# Reading a nanobody interface through its mutants

The surface this nanobody covers is mostly loops, along with a short stretch of helix and a spot on one strand. It offers exposed backbone, proline rings and a few charged side chains. It belongs to a dinitrogenase iron-molybdenum cofactor biosynthesis protein from a Micrarchaeota archaeon, and the sequence may be just one domain of that protein.

The target: MKAIVPSQTPSMDSKLSPVFGRCPYFMLVEIEGGKVVGNTAVPNEAANQQGGAGVAAAQAAHDQGATTLIAGTVGPKAFSALESFGIEVYDSTSGTVQENVDAFLQGKLPKANPGSHAGFLKK

The starting nanobody: QVQLVESGGGLVQAGGSLRLSCAASGFTFSIYWMYWYRQAPGKEREWVAAIENPYGDKEYADSVKGRFTISRDNAKNTVYLQMNSLKPEDTAVYYCYVYLGGKYWGQGTQVTVSA

In silico complex, binder last:
């Protein structure tokens, strides 16, 4: 599986960005058998976009093959797009990308459910 | 503790305007999406509008597009809802909301639009 994690710098040691659509970087973390087996960093090309940054970031996550996002805040349209792509959203905590990935692997991060963000209030 | 306190509700005639405010405290206001919801009598609570941090990306339910404007003042930790061209169908309790690992609601402010 592949997790996408917003970050302030292109490193697993970076502070996590709680913001999804306009974070500076994404860490792409490959996970097999409950273990990190690889990571890469990509700049978020949507970060300075006039409007629609969250939906564009969701599309980029999908194009990168991500199945999981760890983030603190996601807009309604972005959350709807992530759901339609089959990308599950988990609530980040303070700390680094590495710390959040470790917490995710330990089952310590809550999954955002339908209704957590406004875009899900339809059936 | 996270606190959201709405104000500015009242009685107004159809076609009128109201401005709602939500004072927020207990979290880093400037980075989270902030939301307005409403609940009419006998109906489920429904999303109205949402706003992002200083870039100010704004999203609206179809029923309010072009009539309502969401805004925020990060210096005052306050989110606003300017409601224009009000209709009787807009009658509801309006709630401020934030999601930050949990759901946090204000107590709401009543808006009543008479024919």
């Amino acid at each position: 599986m592949k997790a996408i994690v917003p970050s302030q710098t292109p490193s697993m040691d970076s502070k996590l960005s709680p913001v999804f659509g306009r974070c500076p970087y994404f860490m792409l973390v490959e996970i097999e058998g409950g273990k990190v087996v690889g990571n890469t960093a990509v700049p978020n090309e949507a970060a300075n976009q006039q409007g629609g940054a969250g939906v564009a970031a969701a599309q980029a996550a999908h194009d990168q093959g991500a199945t999981t996002l760890i983030a603190g805040t996601v807009g309604p349209k972005a959350f709807s797009a992530l759901e339609s792509f089959g990308i599950e959203v988990y609530d980040s905590t303070s700390g680094t990308v590495q710390e959040n990935v470790d917490a995710f692997l330990q089952g310590k991060l809550p999954k955002a459910n339908p209704g957590s963000h406004a875009g899900f209030l339809k059936k | 503790q996270v606190q959201l306190v709405e104000s500015g509700g009242g009685l107004v005639q159809a076609g009128g305007s109201l401005r709602l405010s939500c004072a927020a405290s207990g979290f880093t206001f400037s980075i989270y999406w902030m939301y307005w919801y409403r609940q009419a009598p006998g109906k489920e609570r429904e999303w109205v509008a949402a706003i992002e941090n200083p870039y100010g990306d704004k999203e609206y339910a179809d029923s309010v597009k072009g009539r309502f404007t969401i805004s925020r003042d990060n210096a005052k930790n306050t989110v606003y809802l300017q409601m224009n061209s009000l209709k009787p169908e807009d009658t509801a309790v309006y709630y401020c909301y934030v999601y930050l690992g949990g759901k946090y609601w204000g107590q709401g402010t009543q808006v009543t639009v008479s024919a």

All structures and binding effects here are computed by a model, not measured. Residues are numbered sequentially along each chain, without an antibody numbering scheme. Every replacement is in the nanobody, and each mutant is built on and compared with the running best, which begins as the starting design.

## 1. Y32L

Y32L, in CDR1, is a far poorer predicted binder. The tyrosine rests against the target's T73, and with leucine the model cannot place the nanobody reliably. Leucine is still hydrophobic, but it may be a poor substitute for a broad, flat ring against this loop.

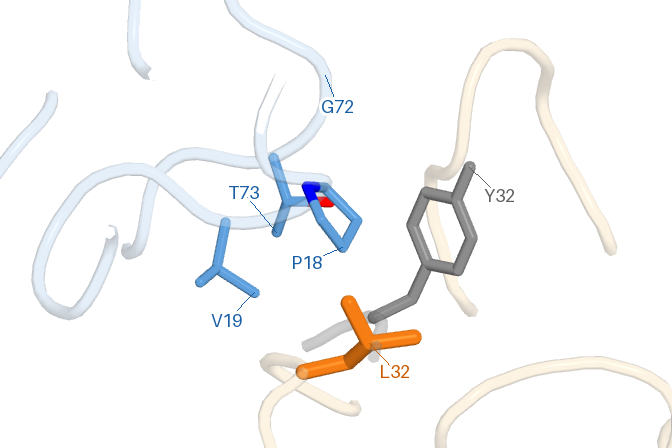
Y32L near the target's P18, V19 and T73, with the old side chain in gray, the new one in orange and target residues in blue. Throughout, dashed lines are the polar contacts of just the one model drawn; the text follows the consensus of the predictions, so the two can differ.

## 2. Y99N

In CDR3, Y99N brings a large predicted loss. The tyrosine hydrogen-bonds to the target's D91 and lies against its S116 and H117. The mutant has no dependable binding mode. Asparagine can donate hydrogen bonds too, but probably lacks the reach and surface to do this job.

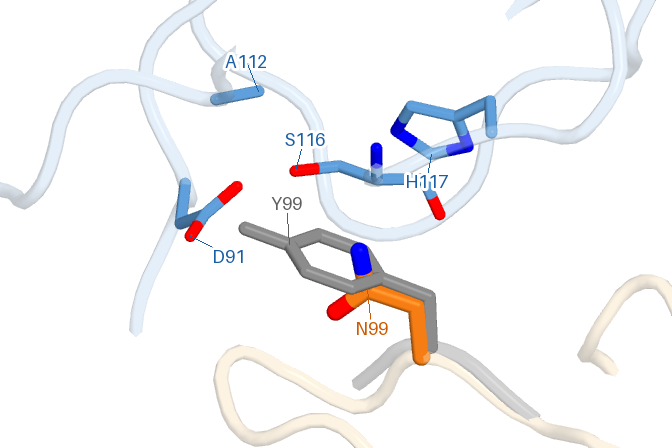
Y99N laid onto the earlier design's pose, beside the target's D91, S116 and H117.

## 3. A50L

A50L, in CDR2, is computed to be strongly unfavorable. Alanine's methyl group touches the target's P76, and the leucine version finds no convincing placement. The likely problem is room, since a side chain already in contact has little space to grow.

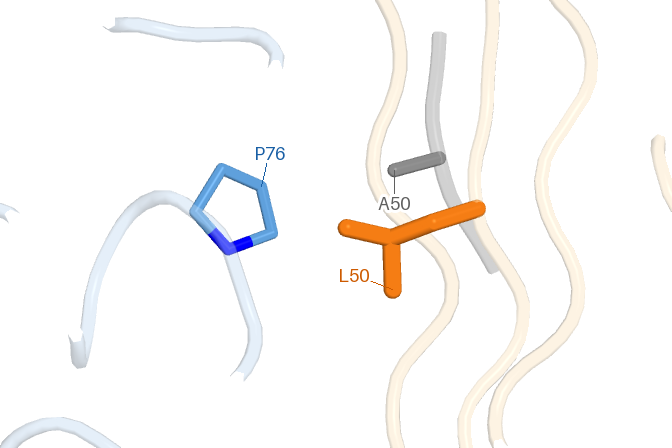
A50L next to the target's P76.

## 4. Y35L/Y97K

The model rates Y35L/Y97K much less likely to bind. Y35, in CDR1, hydrogen-bonds to the backbone of the target's V74 and contacts its P76 and H117. Y97, in CDR3, bonds to the backbone of the target's S116. With both tyrosines gone the pose becomes uncertain, and either replacement could be responsible.

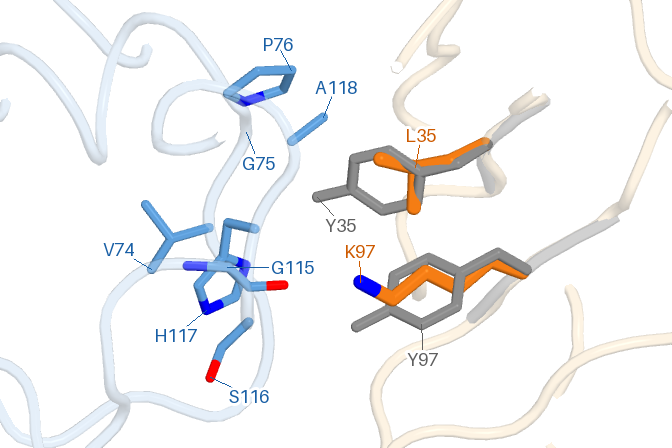
Y35L/Y97K laid onto the earlier design's pose, near the target's V74, P76, S116 and H117.

## 5. K103S

K103S, in CDR3, is a better predicted binder. The lysine only grazes the target's N113, G115 and S116, and serine keeps just a faint contact with S116. No new bond explains the gain, though dropping a long, flexible, charged side chain that contributes little may help. This mutant becomes the running best.

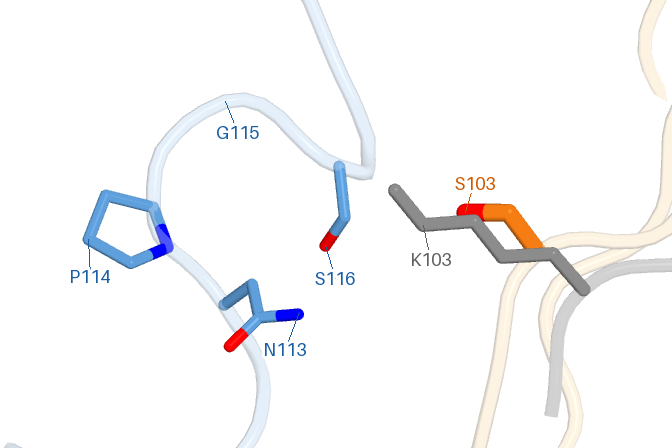
K103S beside the target's loop from N113 to S116.

## 6. W33Q

A large predicted loss follows W33Q, in CDR1. The tryptophan covers the target's T73, V74, G75 and P76, and its backbone hydrogen-bonds to T73. With glutamine, the model settles on no clear arrangement. Glycine and proline offer good surfaces for an aromatic ring, which a narrow polar side chain presumably cannot cover.

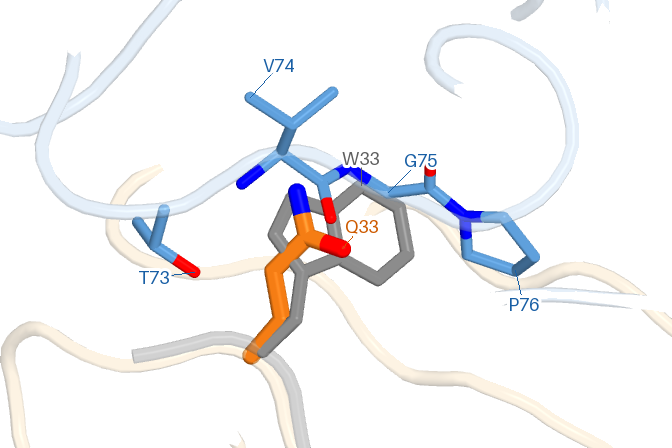
W33Q laid onto the earlier design's pose, along the target's T73 to P76.

## 7. Y32F/Y35S

Y32F/Y35S, both in CDR1, is much less likely to bind, by the model. F32 now only brushes the target's T73. S35 gives up the tyrosine's contacts with the target's V74, P76 and H117, leaving a slight touch on its A118.

The nanobody also loses the backbone bond from W33 to the target's T73 and the salt bridge from E52 to the target's R22. The interface seems to loosen broadly, but the two replacements cannot be judged separately.

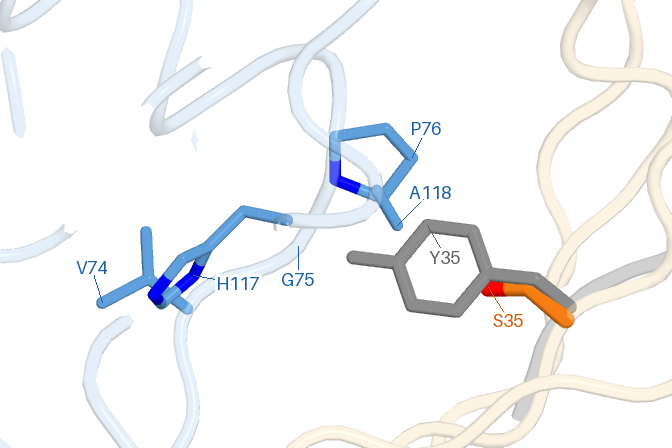
Y35S near the target's V74, P76, H117 and A118.

## 8. E59Y

In CDR2, E59Y makes a far poorer predicted binder. The glutamate contacts the target's P76 and K77 and hydrogen-bonds to the K77 backbone, while the mutant has no trustworthy pose. A carboxylate suits the exposed backbone NH groups at the start of a helix, and a bulky, neutral ring probably fits there less well.

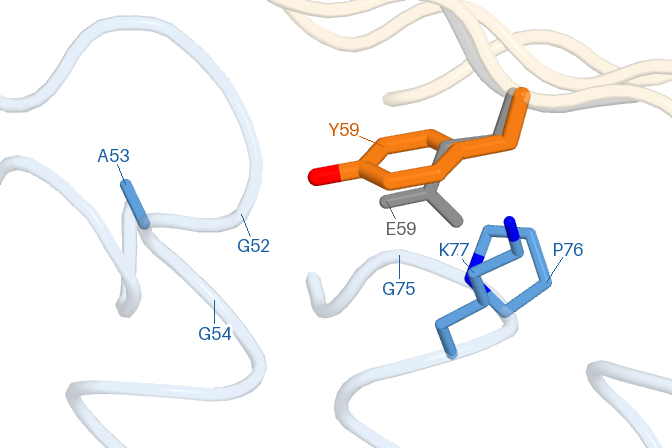
E59Y laid onto the earlier design's pose, near the target's P76 and K77.

## 9. W33I

W33I is computed to be highly unfavorable. Tryptophan spans the target's T73 to P76, whereas isoleucine leaves the model unsure where the nanobody sits. Together with W33Q, this suggests that the site needs a broad ring and that hydrophobicity alone is insufficient.

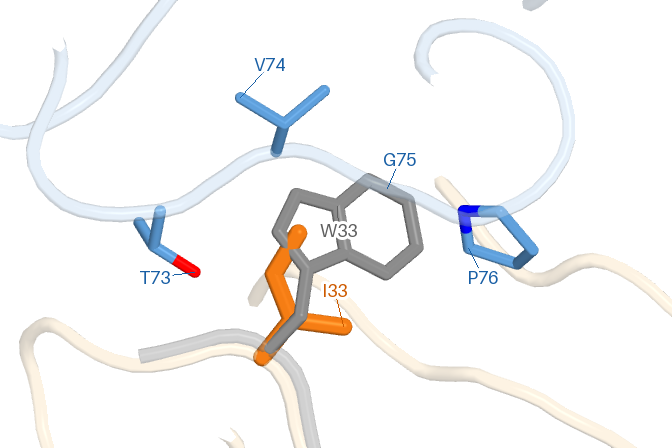
W33I laid onto the earlier design's pose, along the target's T73 to P76.

## 10. W33Y/G101N

For W33Y/G101N, the result is a large predicted loss. Tyrosine puts a smaller ring over the target's T73 to P76, and asparagine adds a side chain in CDR3 where glycine skims the target's D91. No reliable complex emerges. The other replacements of W33 make that position a suspect, but G101N may contribute.

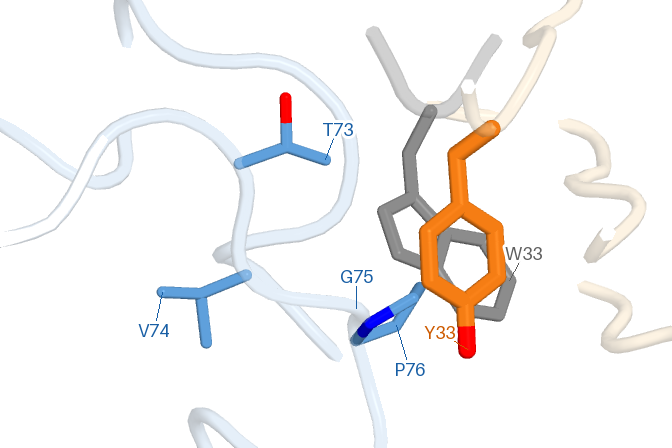
W33Y beside the target's T73, V74, G75 and P76.

## 11. A50I

By the model, A50I is far less likely to bind. As with leucine, alanine's contact with the target's P76 gives way to an uncertain pose. Two differently branched side chains behave alike, which points to size as the problem.

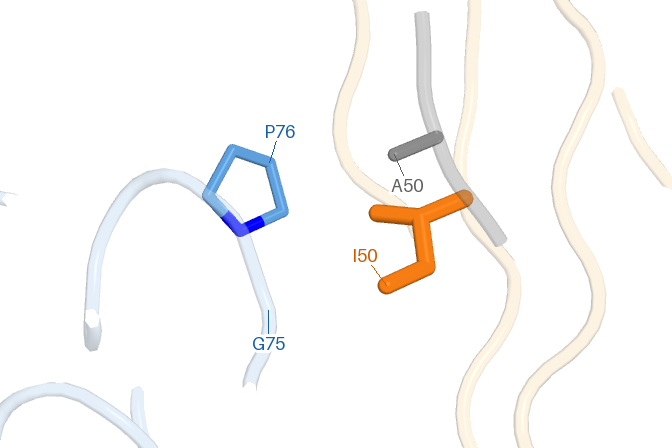
A50I next to the target's G75 and P76.

## 12. Y99F

Y99F is a much poorer predicted binder. In the running best, Y99 hydrogen-bonds to the target's D91 and sits against its A112, S116 and H117. Phenylalanine removes only the hydroxyl, yet the model can no longer position the nanobody with confidence. With Y99N, this suggests that the target's D91 needs a donor held out at the end of a ring.

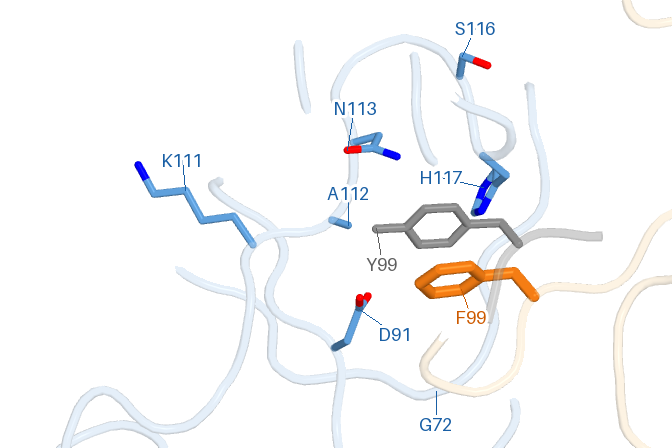
Y99F near the target's D91, A112, S116 and H117.

## 13. D57W

The CDR2 replacement D57W is computed to be very unfavorable. Aspartate forms a salt bridge with the target's R22, and the tryptophan mutant has no settled pose. Although tryptophan can stack against arginine, that apparently does not make up for the lost charge, the added bulk or both.

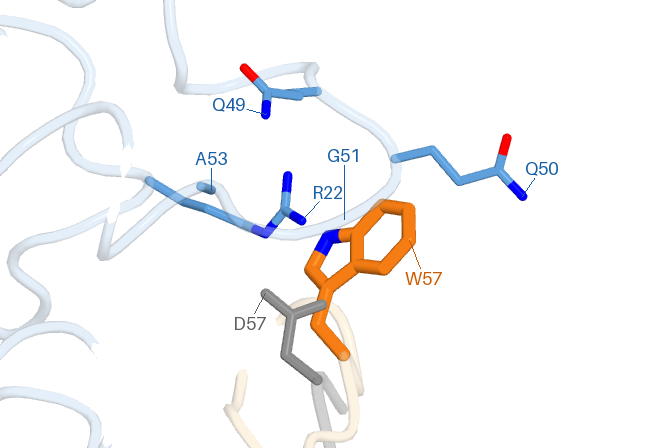
D57W near the target's R22, Q49 and Q50.

## 14. Y35R/P54R

Y35R/P54R gives a large predicted loss. R35 keeps the tyrosine's contacts with the target's V74, P76 and H117, and even adds a bond to the H117 backbone. In CDR2, P54 has no lasting contact, and R54 only skims the target's Q8 and P18.

The nanobody's E52 now touches the target's V19 but loses its salt bridge with R22. Extra positive charge may disturb that pairing, though neither arginine is tested alone.

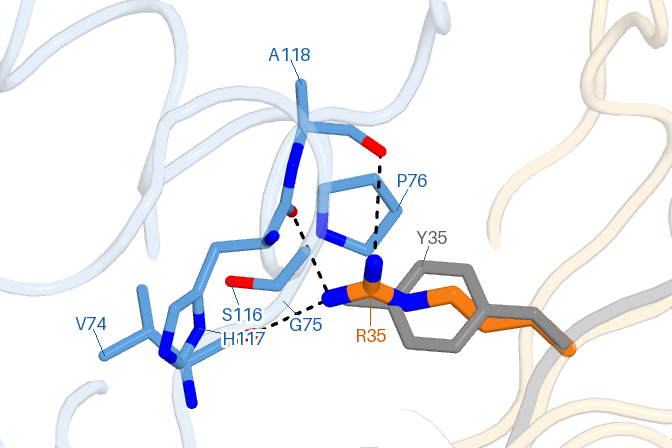
Y35R near the target's V74, P76 and H117.

## 15. Y35Q

Y35Q is a predicted gain. Glutamine still touches the target's P76, but gives up the hydrogen bond to its V74 and the contact with its H117. Elsewhere, the nanobody's E59 moves off P76, while Y97 now lies against the target's G115 and bonds to its backbone.

The slimmer side chain may let CDR3 settle differently. Leucine, serine and arginine here all came with a second replacement, so those losses never established a need for tyrosine. Y35Q joins K103S in the running best.

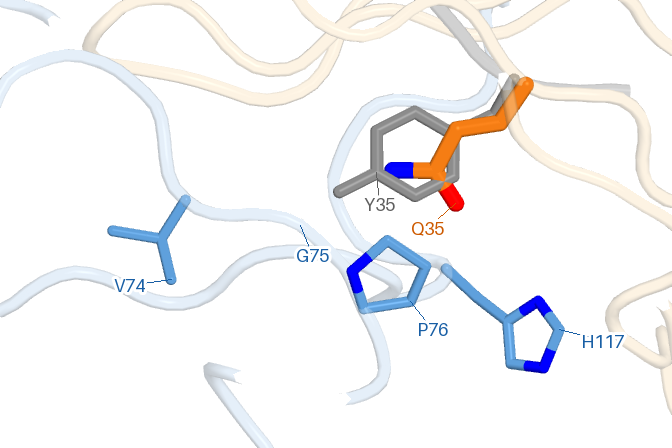
Y35Q near the target's V74, P76 and H117.

## 16. I31L/Y97R

I31L/Y97R is far less likely to bind, by the model. I31, in CDR1, touches the target's P18, and Y97 provides the ring contact and hydrogen bond at the target's G115. The mutant cannot be placed reliably. Losing the ring looks like the larger chemical change, but like Y97K, it is not tested alone.

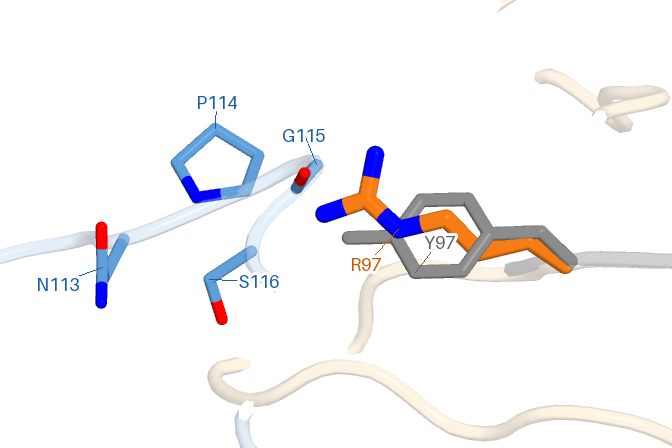
Y97R laid onto the earlier design's pose, beside the target's N113 to S116.

## 17. F29S/G101K

F29S/G101K is computed to be favorable. Position 29, in CDR1, has no persistent target contact before or after. Where G101 merely grazes the target's D91, lysine reaches out to hydrogen-bond with the backbone of the target's S92.

The nanobody's Y32 gains contact with the target's P18 and V19, and Y97 with its P114. Meanwhile W33 loses its backbone bond to the target's T73 and its contact with V74. The lysine's bond is a plausible benefit, but F29S could also reshape CDR1, so neither gets sole credit. Both enter the running best.

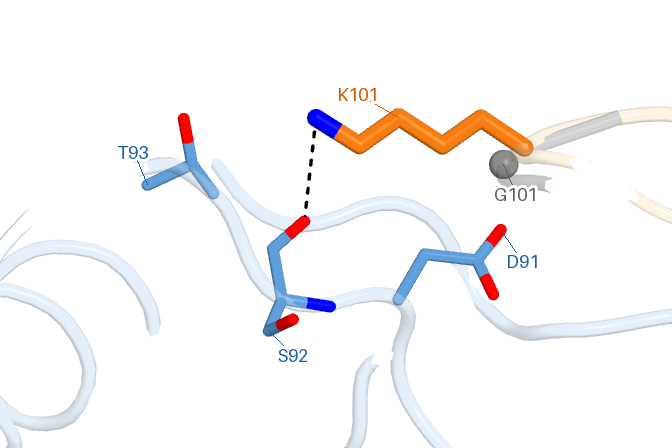
G101K beside the target's D91, S92 and T93.

## What this target wants

The overall best design carries F29S/Y35Q/G101K/K103S. It is a far better predicted binder than the start, and its interface is modelled with confidence.

Its sequence: QVQLVESGGGLVQAGGSLRLSCAASGFTSSIYWMQWYRQAPGKEREWVAAIENPYGDKEYADSVKGRFTISRDNAKNTVYLQMNSLKPEDTAVYYCYVYLKGSYWGQGTQVTVSA

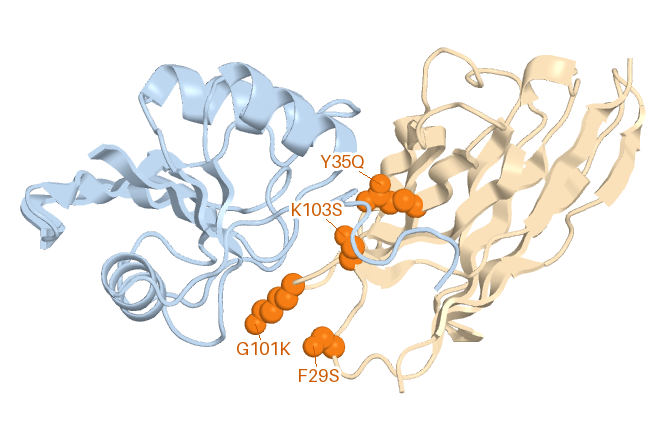
The whole final complex, with the target in pale blue, the nanobody in pale orange and side chains that differ from the start as orange spheres.

Around the target's G75 and P76, the predictions favor a close fit: tryptophan at nanobody position 33, a small alanine at 50 and glutamine over tyrosine at 35, with the framework's W47 alongside. They also favor keeping the nanobody's Y32, which meets the target's P18, V19 and T73, and its acidic D57 and E59, which face the target's R22 and K77.

In CDR3, they favor tyrosine at 99, with its hydroxyl on the target's D91, and serine over lysine at 103. The nanobody's Y97 against the target's P114 and G115, and its K101 reaching the target's S92 backbone, also belong to the best design, though their evidence comes from paired replacements.

The changes to avoid, by these predictions, are adding bulk at nanobody position 50, shrinking W33, swapping Y32 for leucine, removing the Y99 hydroxyl, and trading D57 or E59 for a large aromatic side chain.